Client: What chemical problem does this site on the DUF4352 domain-containing protein from Corynebacterium pose?

Consultant: It mixes greasy side chains, charged groups and exposed backbone, so a binder has to cover nonpolar surface without stranding polar atoms. All structures and outcomes here are computed, with no experimental check.

Client: The target is: MTVHVRTRRTAALVGALTATSLLVACADGDTVDQVSPGGELSVTTSETPTAAAEDIDPVRPEEITGPVEDPGLGVTWHFQGTRAGNYGGTVVTVAVTNENEEPLDPEAIGEPSLRYALGGDQEEAPLFETELPEGAPPLQVPLDRPLGVGATTNLHFTFEVSRPNLYDAEFEIGNVIWDGNLVI

The starting design, a helical minibinder of 89 residues, is: NEEIFQMQYDKVESLLEKYKDNKRVMDILDDAYDQIESLYDKGELTRKNVGKVMVDIALKNPGLDDDIAENVFFVIYFLARKFEKLLQQ

Modelled complex:
């Protein structure tokens, strides 16, 4: 039998857990060095009006589905759902409508975040970043151009988490946090 | 957290029992284990490289039912987490 040495492969090895106490270790000083430039910046007059953004306390809708107003950005959000990514992870889709009287700058929206809980603690799922085969759809589809007045578009974000873990999760973008069962 | 890890472990055990007679799925999981173990042995177990394993498994196994594919990816994430805990010892 040519495979006897390999009989202890994967399926048998998953069954063991080693309980090991954690020690606090890390203080690697990653926070080094914000290079402060010595130069002075010229102030120029803004030429093109865009919608103003304001930091506000987060809006937490009671229902995950349905329109949610974000008065800090002057937009309406609509959580569209989650799906398993083609290459793993979870894709979160939201719609955004610009309710301002001026175009919305992509930079006003910022990055989303996703946190999830099992057993009372929260863990953050980072954005899924890996190289994809040529021609594959992108993992992240943020707003990439000004959103016209009254216009609606869909945004898609893929996170490093399996979708079933989102039974008790928080997705945040702009000034809105959707909190609850995101397996919808 | 050890409670979260235990819950994930229990789900993986349930999935292994569910698929124990599905040779295709068990072969996929063996391939994933070998790739994650190889990354661990080489000191290359990073989030980016786990992502490459996910992509490789997806490309080599087209046409899986969506629920099976989702469960396979759950196991791969768990394997990466398991080996990461060994690195912290």

What does the substitution R47K do? The binder's Arg47 rests on the target's Pro126, hydrogen-bonds to the Leu127 backbone and forms a salt bridge with Glu160.

Consultant: It scores far below the parent sequence, and no reliable placement emerges. Lysine keeps the charge, but probably cannot match arginine's reach and multiple hydrogen-bond donors.

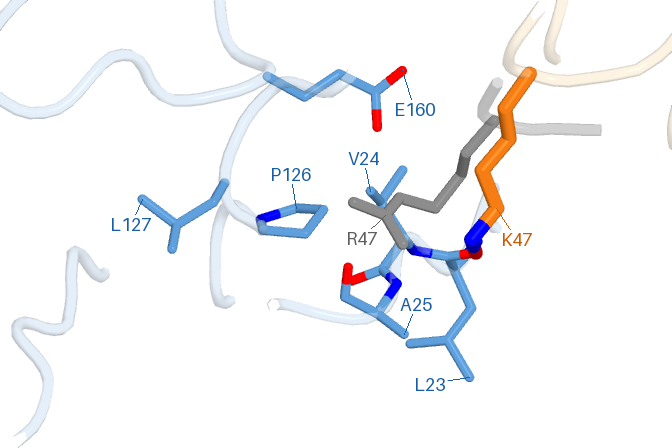
R47K near target Pro126, Leu127 and Glu160, with the old side chain gray, the new one orange and target residues blue. Only one of the repeated predictions is pictured each time, with dashes for its possible hydrogen bonds; the discussion ignores those that don't recur across predictions.

Client: And R47V, at that same arginine?

Consultant: This is also a much poorer predicted binder, with an uncertain pose. Valine is short and uncharged, so it presumably loses both polar links.

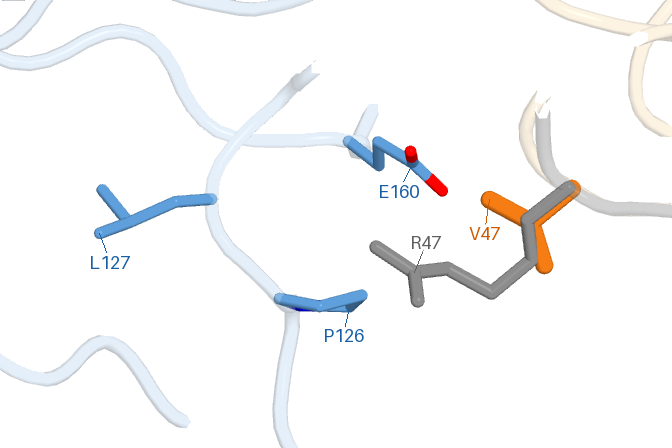
R47V laid onto the earlier pose, beside target Pro126, Leu127 and Glu160.

Client: What about I4R? Ile4, in the binder's first helix, touches the target's Leu118.

Consultant: It scores about level with the parent. Arginine keeps that contact and pairs with target Glu123, while binder Asn1 loses its hydrogen bond to Asp121. These may offset each other, and Ile4 stays.

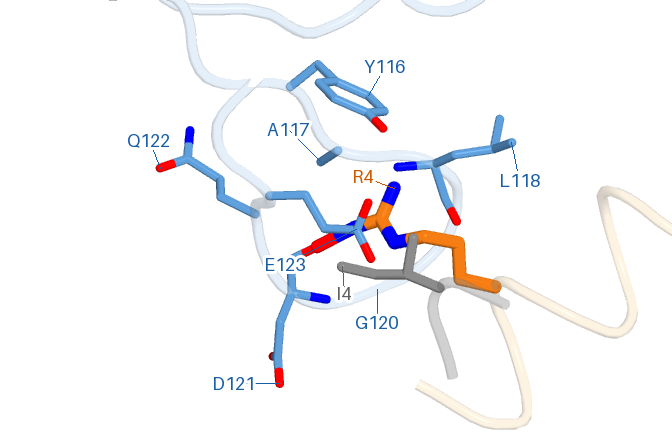
I4R with target Leu118, Asp121 and Glu123.

Client: V55F replaces a third-helix valine lying against the target's Tyr87. How does it fare?

Consultant: It is expected to hurt badly. The binder has no dependable pose, perhaps because the ring is too bulky for that space.

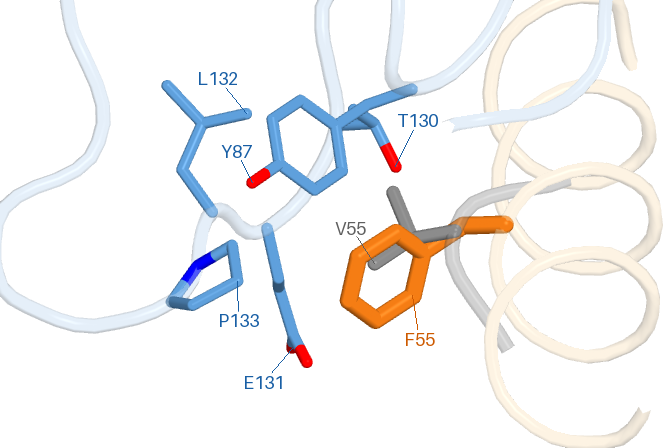
V55F with target Tyr87, Thr130 and Pro133.

Client: And M26W, where the binder's second helix has no lasting target contact?

Consultant: The score is essentially unchanged. Tryptophan only grazes target Thr10, the pose moves, and binder Tyr9 picks up Thr18. The ring seems to cover too little to matter, and it is not kept.

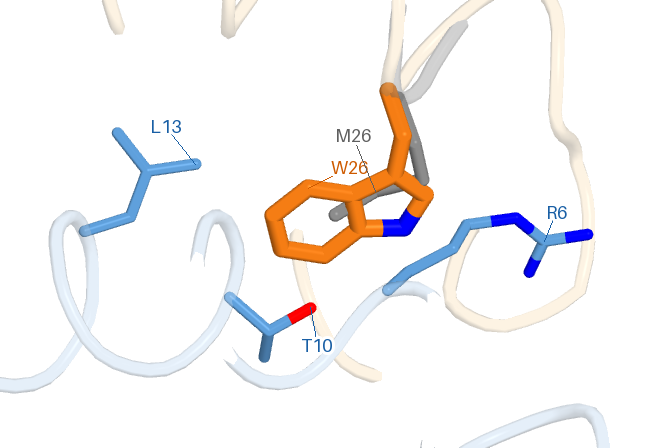
M26W near target Arg6, Thr10 and Leu13, with the old binder laid onto the new pose.

Client: Phe73, in the binder's fourth helix, sits against target Tyr87 and Gly88. What happens with F73K?

Consultant: That design is far inferior by the score and cannot be placed with confidence. A flat ring suits a tyrosine and the bare backbone of a glycine, whereas lysine likely brings an unpaired charge.

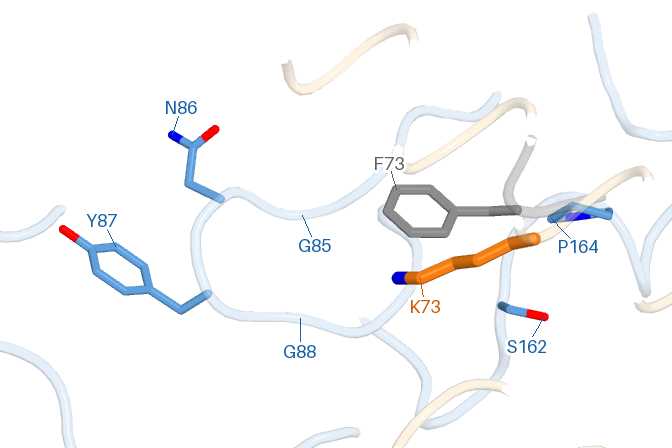
F73K with target Asn86, Tyr87 and Gly88.

Client: What of F78Y? The binder's Phe78 just brushes target Val14.

Consultant: It is expected neither to help nor to hurt. Tyrosine finds no stable target contact, the pose shifts, and binder Arg47 loses its bond to Leu127. The hydroxyl appears tolerated, but Phe78 remains.

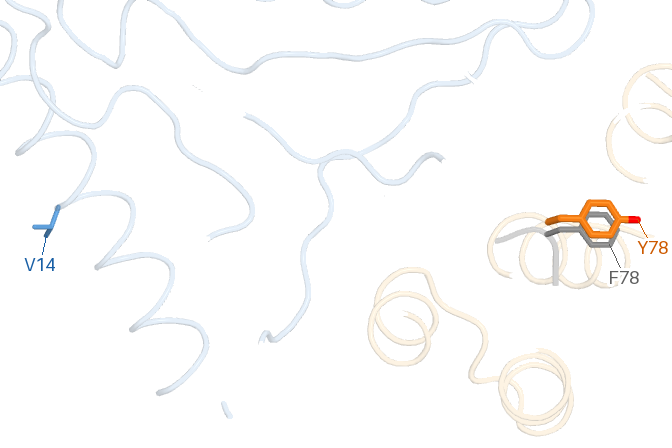
F78Y beside target Val14.

Client: How about G51N? Gly51, in the binder's third helix, only skims target Phe128 and Thr130.

Consultant: It is a much better predicted binder and becomes the parent sequence. Asparagine lies against Phe128 and hydrogen-bonds to Glu160 and the Glu129 backbone. Its amide plausibly satisfies polar groups that glycine cannot reach. In the binder's first helix, Gln8 gains contact with target Leu118, Lys11 with Pro164, and Tyr9 bonds to the Val14 backbone. Arg47 gives up its Leu127 bond.

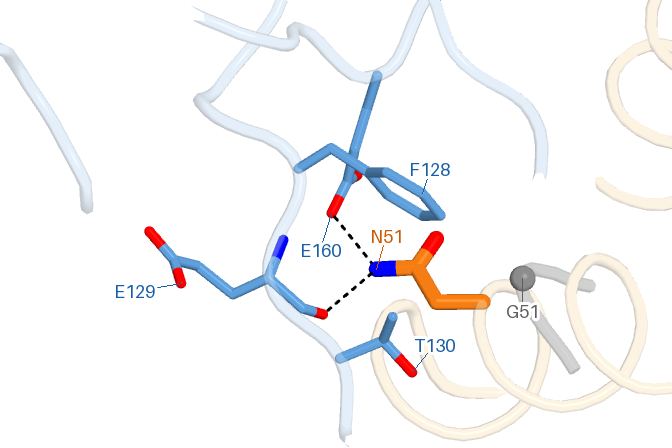
G51N with target Phe128, Glu129, Thr130 and Glu160.

Client: On that parent, binder Val55 touches target Tyr87 and Thr130. What does V55H do?

Consultant: The design is expected to be a far weaker binder, and its placement is unreliable. Both a polar and a nonpolar ring now fare badly here, which suggests limited room.

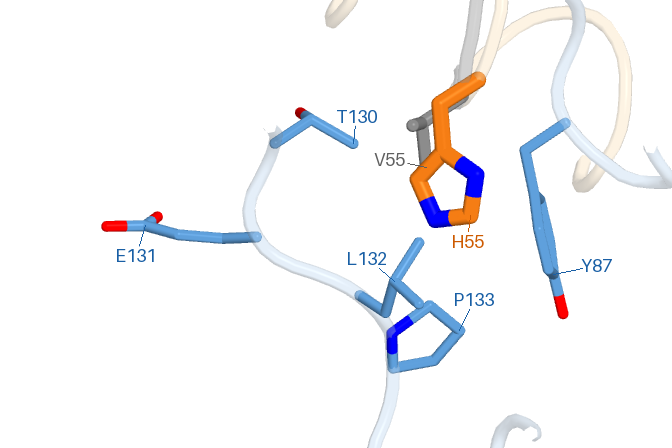
V55H laid onto the earlier pose, near target Tyr87, Thr130 and Pro133.

Client: And F78L, given that Phe78 now has no consistent target contact?

Consultant: It scores far below the parent. Leucine grazes target Leu17, the pose moves, and binder Tyr9 and Glu13 lose hold of Val14. Since tyrosine is tolerated in the starting design, an aromatic ring may help position the binder's own helices.

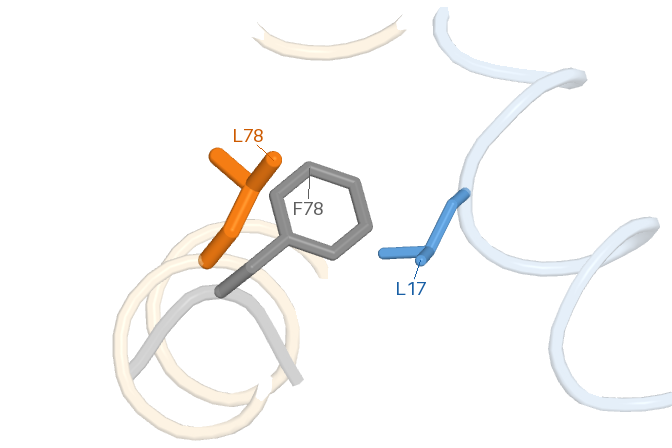
F78L beside target Leu17.

Client: E84R reverses a fourth-helix charge with no regular target partner. What follows?

Consultant: The two designs are comparable by the score, so Glu84 stays. Arginine finds no partner either, which may explain the indifference, although the pose shifts and binder Gln8 leaves Leu118.

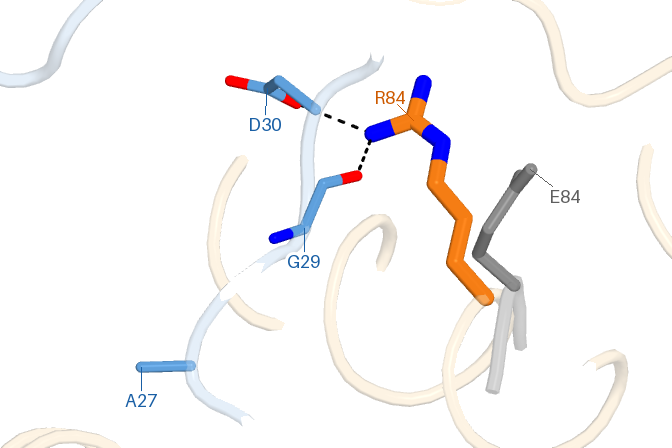
E84R near target Ala27, Gly29 and Asp30.

Client: What about E70R? The binder's Glu70 touches target Ala84 and Pro164 and forms a salt bridge with Arg163.

Consultant: This reversal is expected to hurt greatly, and no trustworthy pose remains. It probably turns attraction to Arg163 into repulsion.

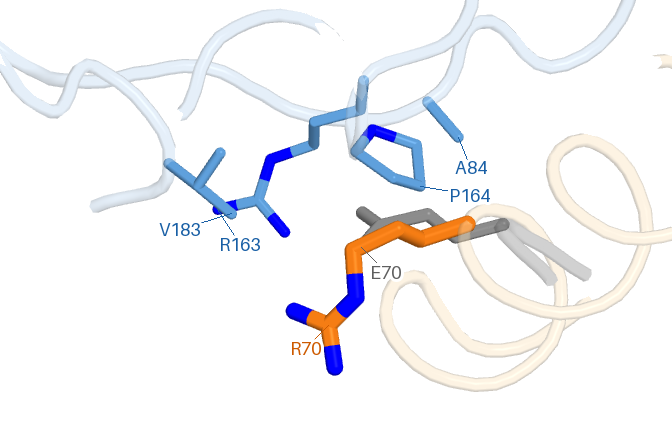
E70R with target Ala84, Arg163 and Pro164.

Client: And F74Q, where the binder's ring covers target Ser162, Pro164 and Asn165?

Consultant: It is a poorer predicted binder. Glutamine still touches Ser162 and Pro164 but misses Asn165, while binder Lys11 loses Pro164 and Glu70 loses its salt bridge. A broad ring likely seats this region better than a flexible amide.

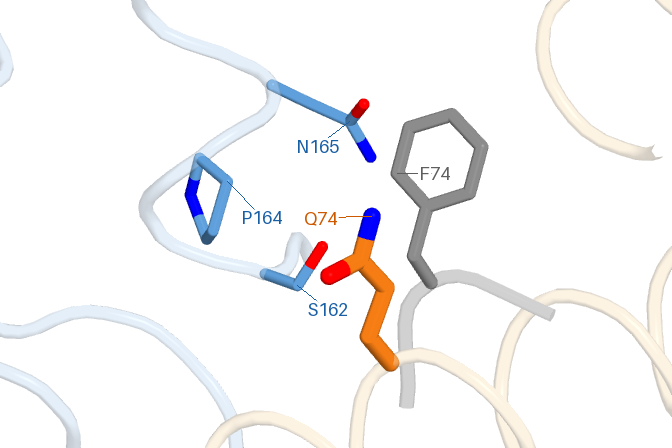
F74Q with target Ser162, Pro164 and Asn165.

Client: In the current parent, Arg47 contacts target Pro126 and pairs with Glu160. How does R47W compare?

Consultant: By the score it is far inferior. Tryptophan touches Glu160, but the salt bridge and Pro126 contact are gone, and binder Lys82 leaves Leu13. Taken with lysine and valine, this suggests that arginine's charge and shape are needed together.

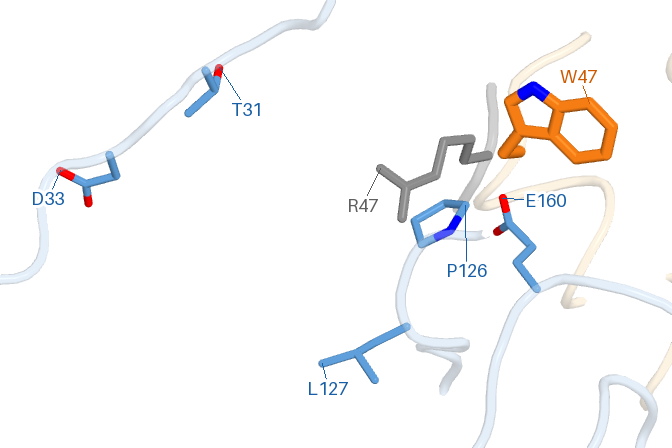
R47W with target Pro126, Leu127 and Glu160.

Client: What does L87A do? The binder's Leu87, near the end of its fourth helix, has no persistent target contact.

Consultant: It scores above the parent and takes its place. Alanine makes no lasting contact either. Binder Asn1 gains contact with target Asp121, while Glu13 loses Val14, and Leu16 and Asp30 lose Thr10. These contacts do not explain the gain, though alanine's preference for helices could contribute.

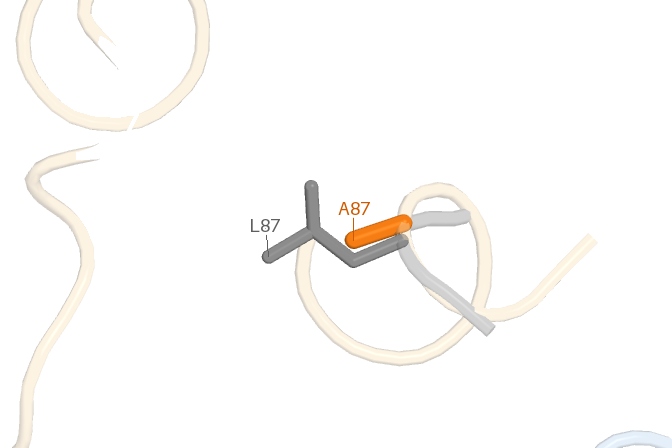
L87A, with the old binder laid onto the new pose and no target residue close enough to draw.

Client: And D34A? The binder's Asp34 pairs with target Arg9 in the starting design but has no steady partner in this parent.

Consultant: It is neither a better nor a poorer predicted binder, and is not carried forward. Alanine stays clear of the target, while binder Glu13 regains Val14. Apparently there is little here to lose.

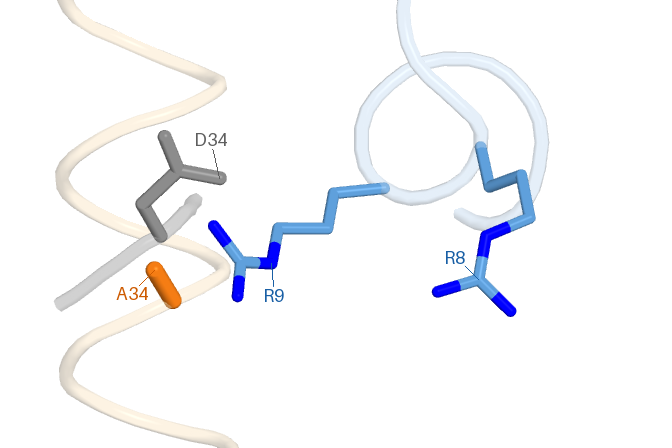
D34A near target Arg8 and Arg9.

Client: Which design is best overall?

Consultant: G51N+L87A, which scores far above the starting design and has a confidently predicted interface. Its sequence is: NEEIFQMQYDKVESLLEKYKDNKRVMDILDDAYDQIESLYDKGELTRKNVNKVMVDIALKNPGLDDDIAENVFFVIYFLARKFEKLAQQ

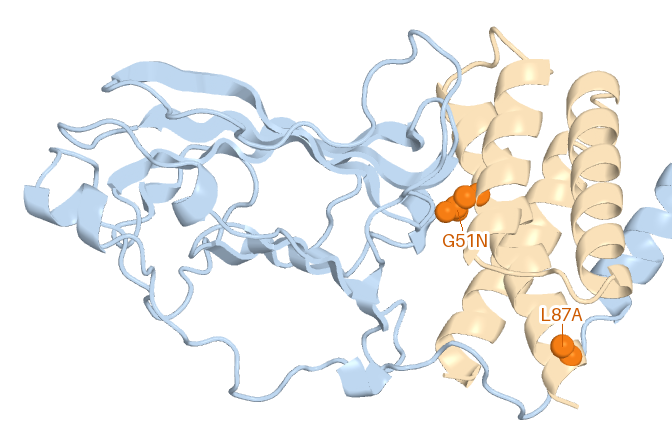
The final complex, with the target pale blue, the binder pale orange and the side chains that differ from the start as orange spheres.

Client: So what does this target want from a binder?

Consultant: The predictions favor an interface carried by the binder's third and fourth helices. Arg47 and Asn51 both engage target Glu160, with the asparagine also reaching the Glu129 backbone. Compact Val55 and aromatic Phe73 meet target Tyr87, Phe74 covers Pro164, and acidic Glu70 pairs with Arg163. Binder Tyr77 bonds to the Gly89 backbone and Arg81 pairs with Glu123, though neither is varied here. Away from these contacts, the predictions favor an aromatic ring at binder position 78 and alanine over leucine at 87, while positions 4, 26, 34 and 84 tolerate the substitutions tried. They disfavor replacing Arg47, even with lysine, as well as rings at 55, positive charge at 70 or 73, glutamine at 74 and leucine at 78.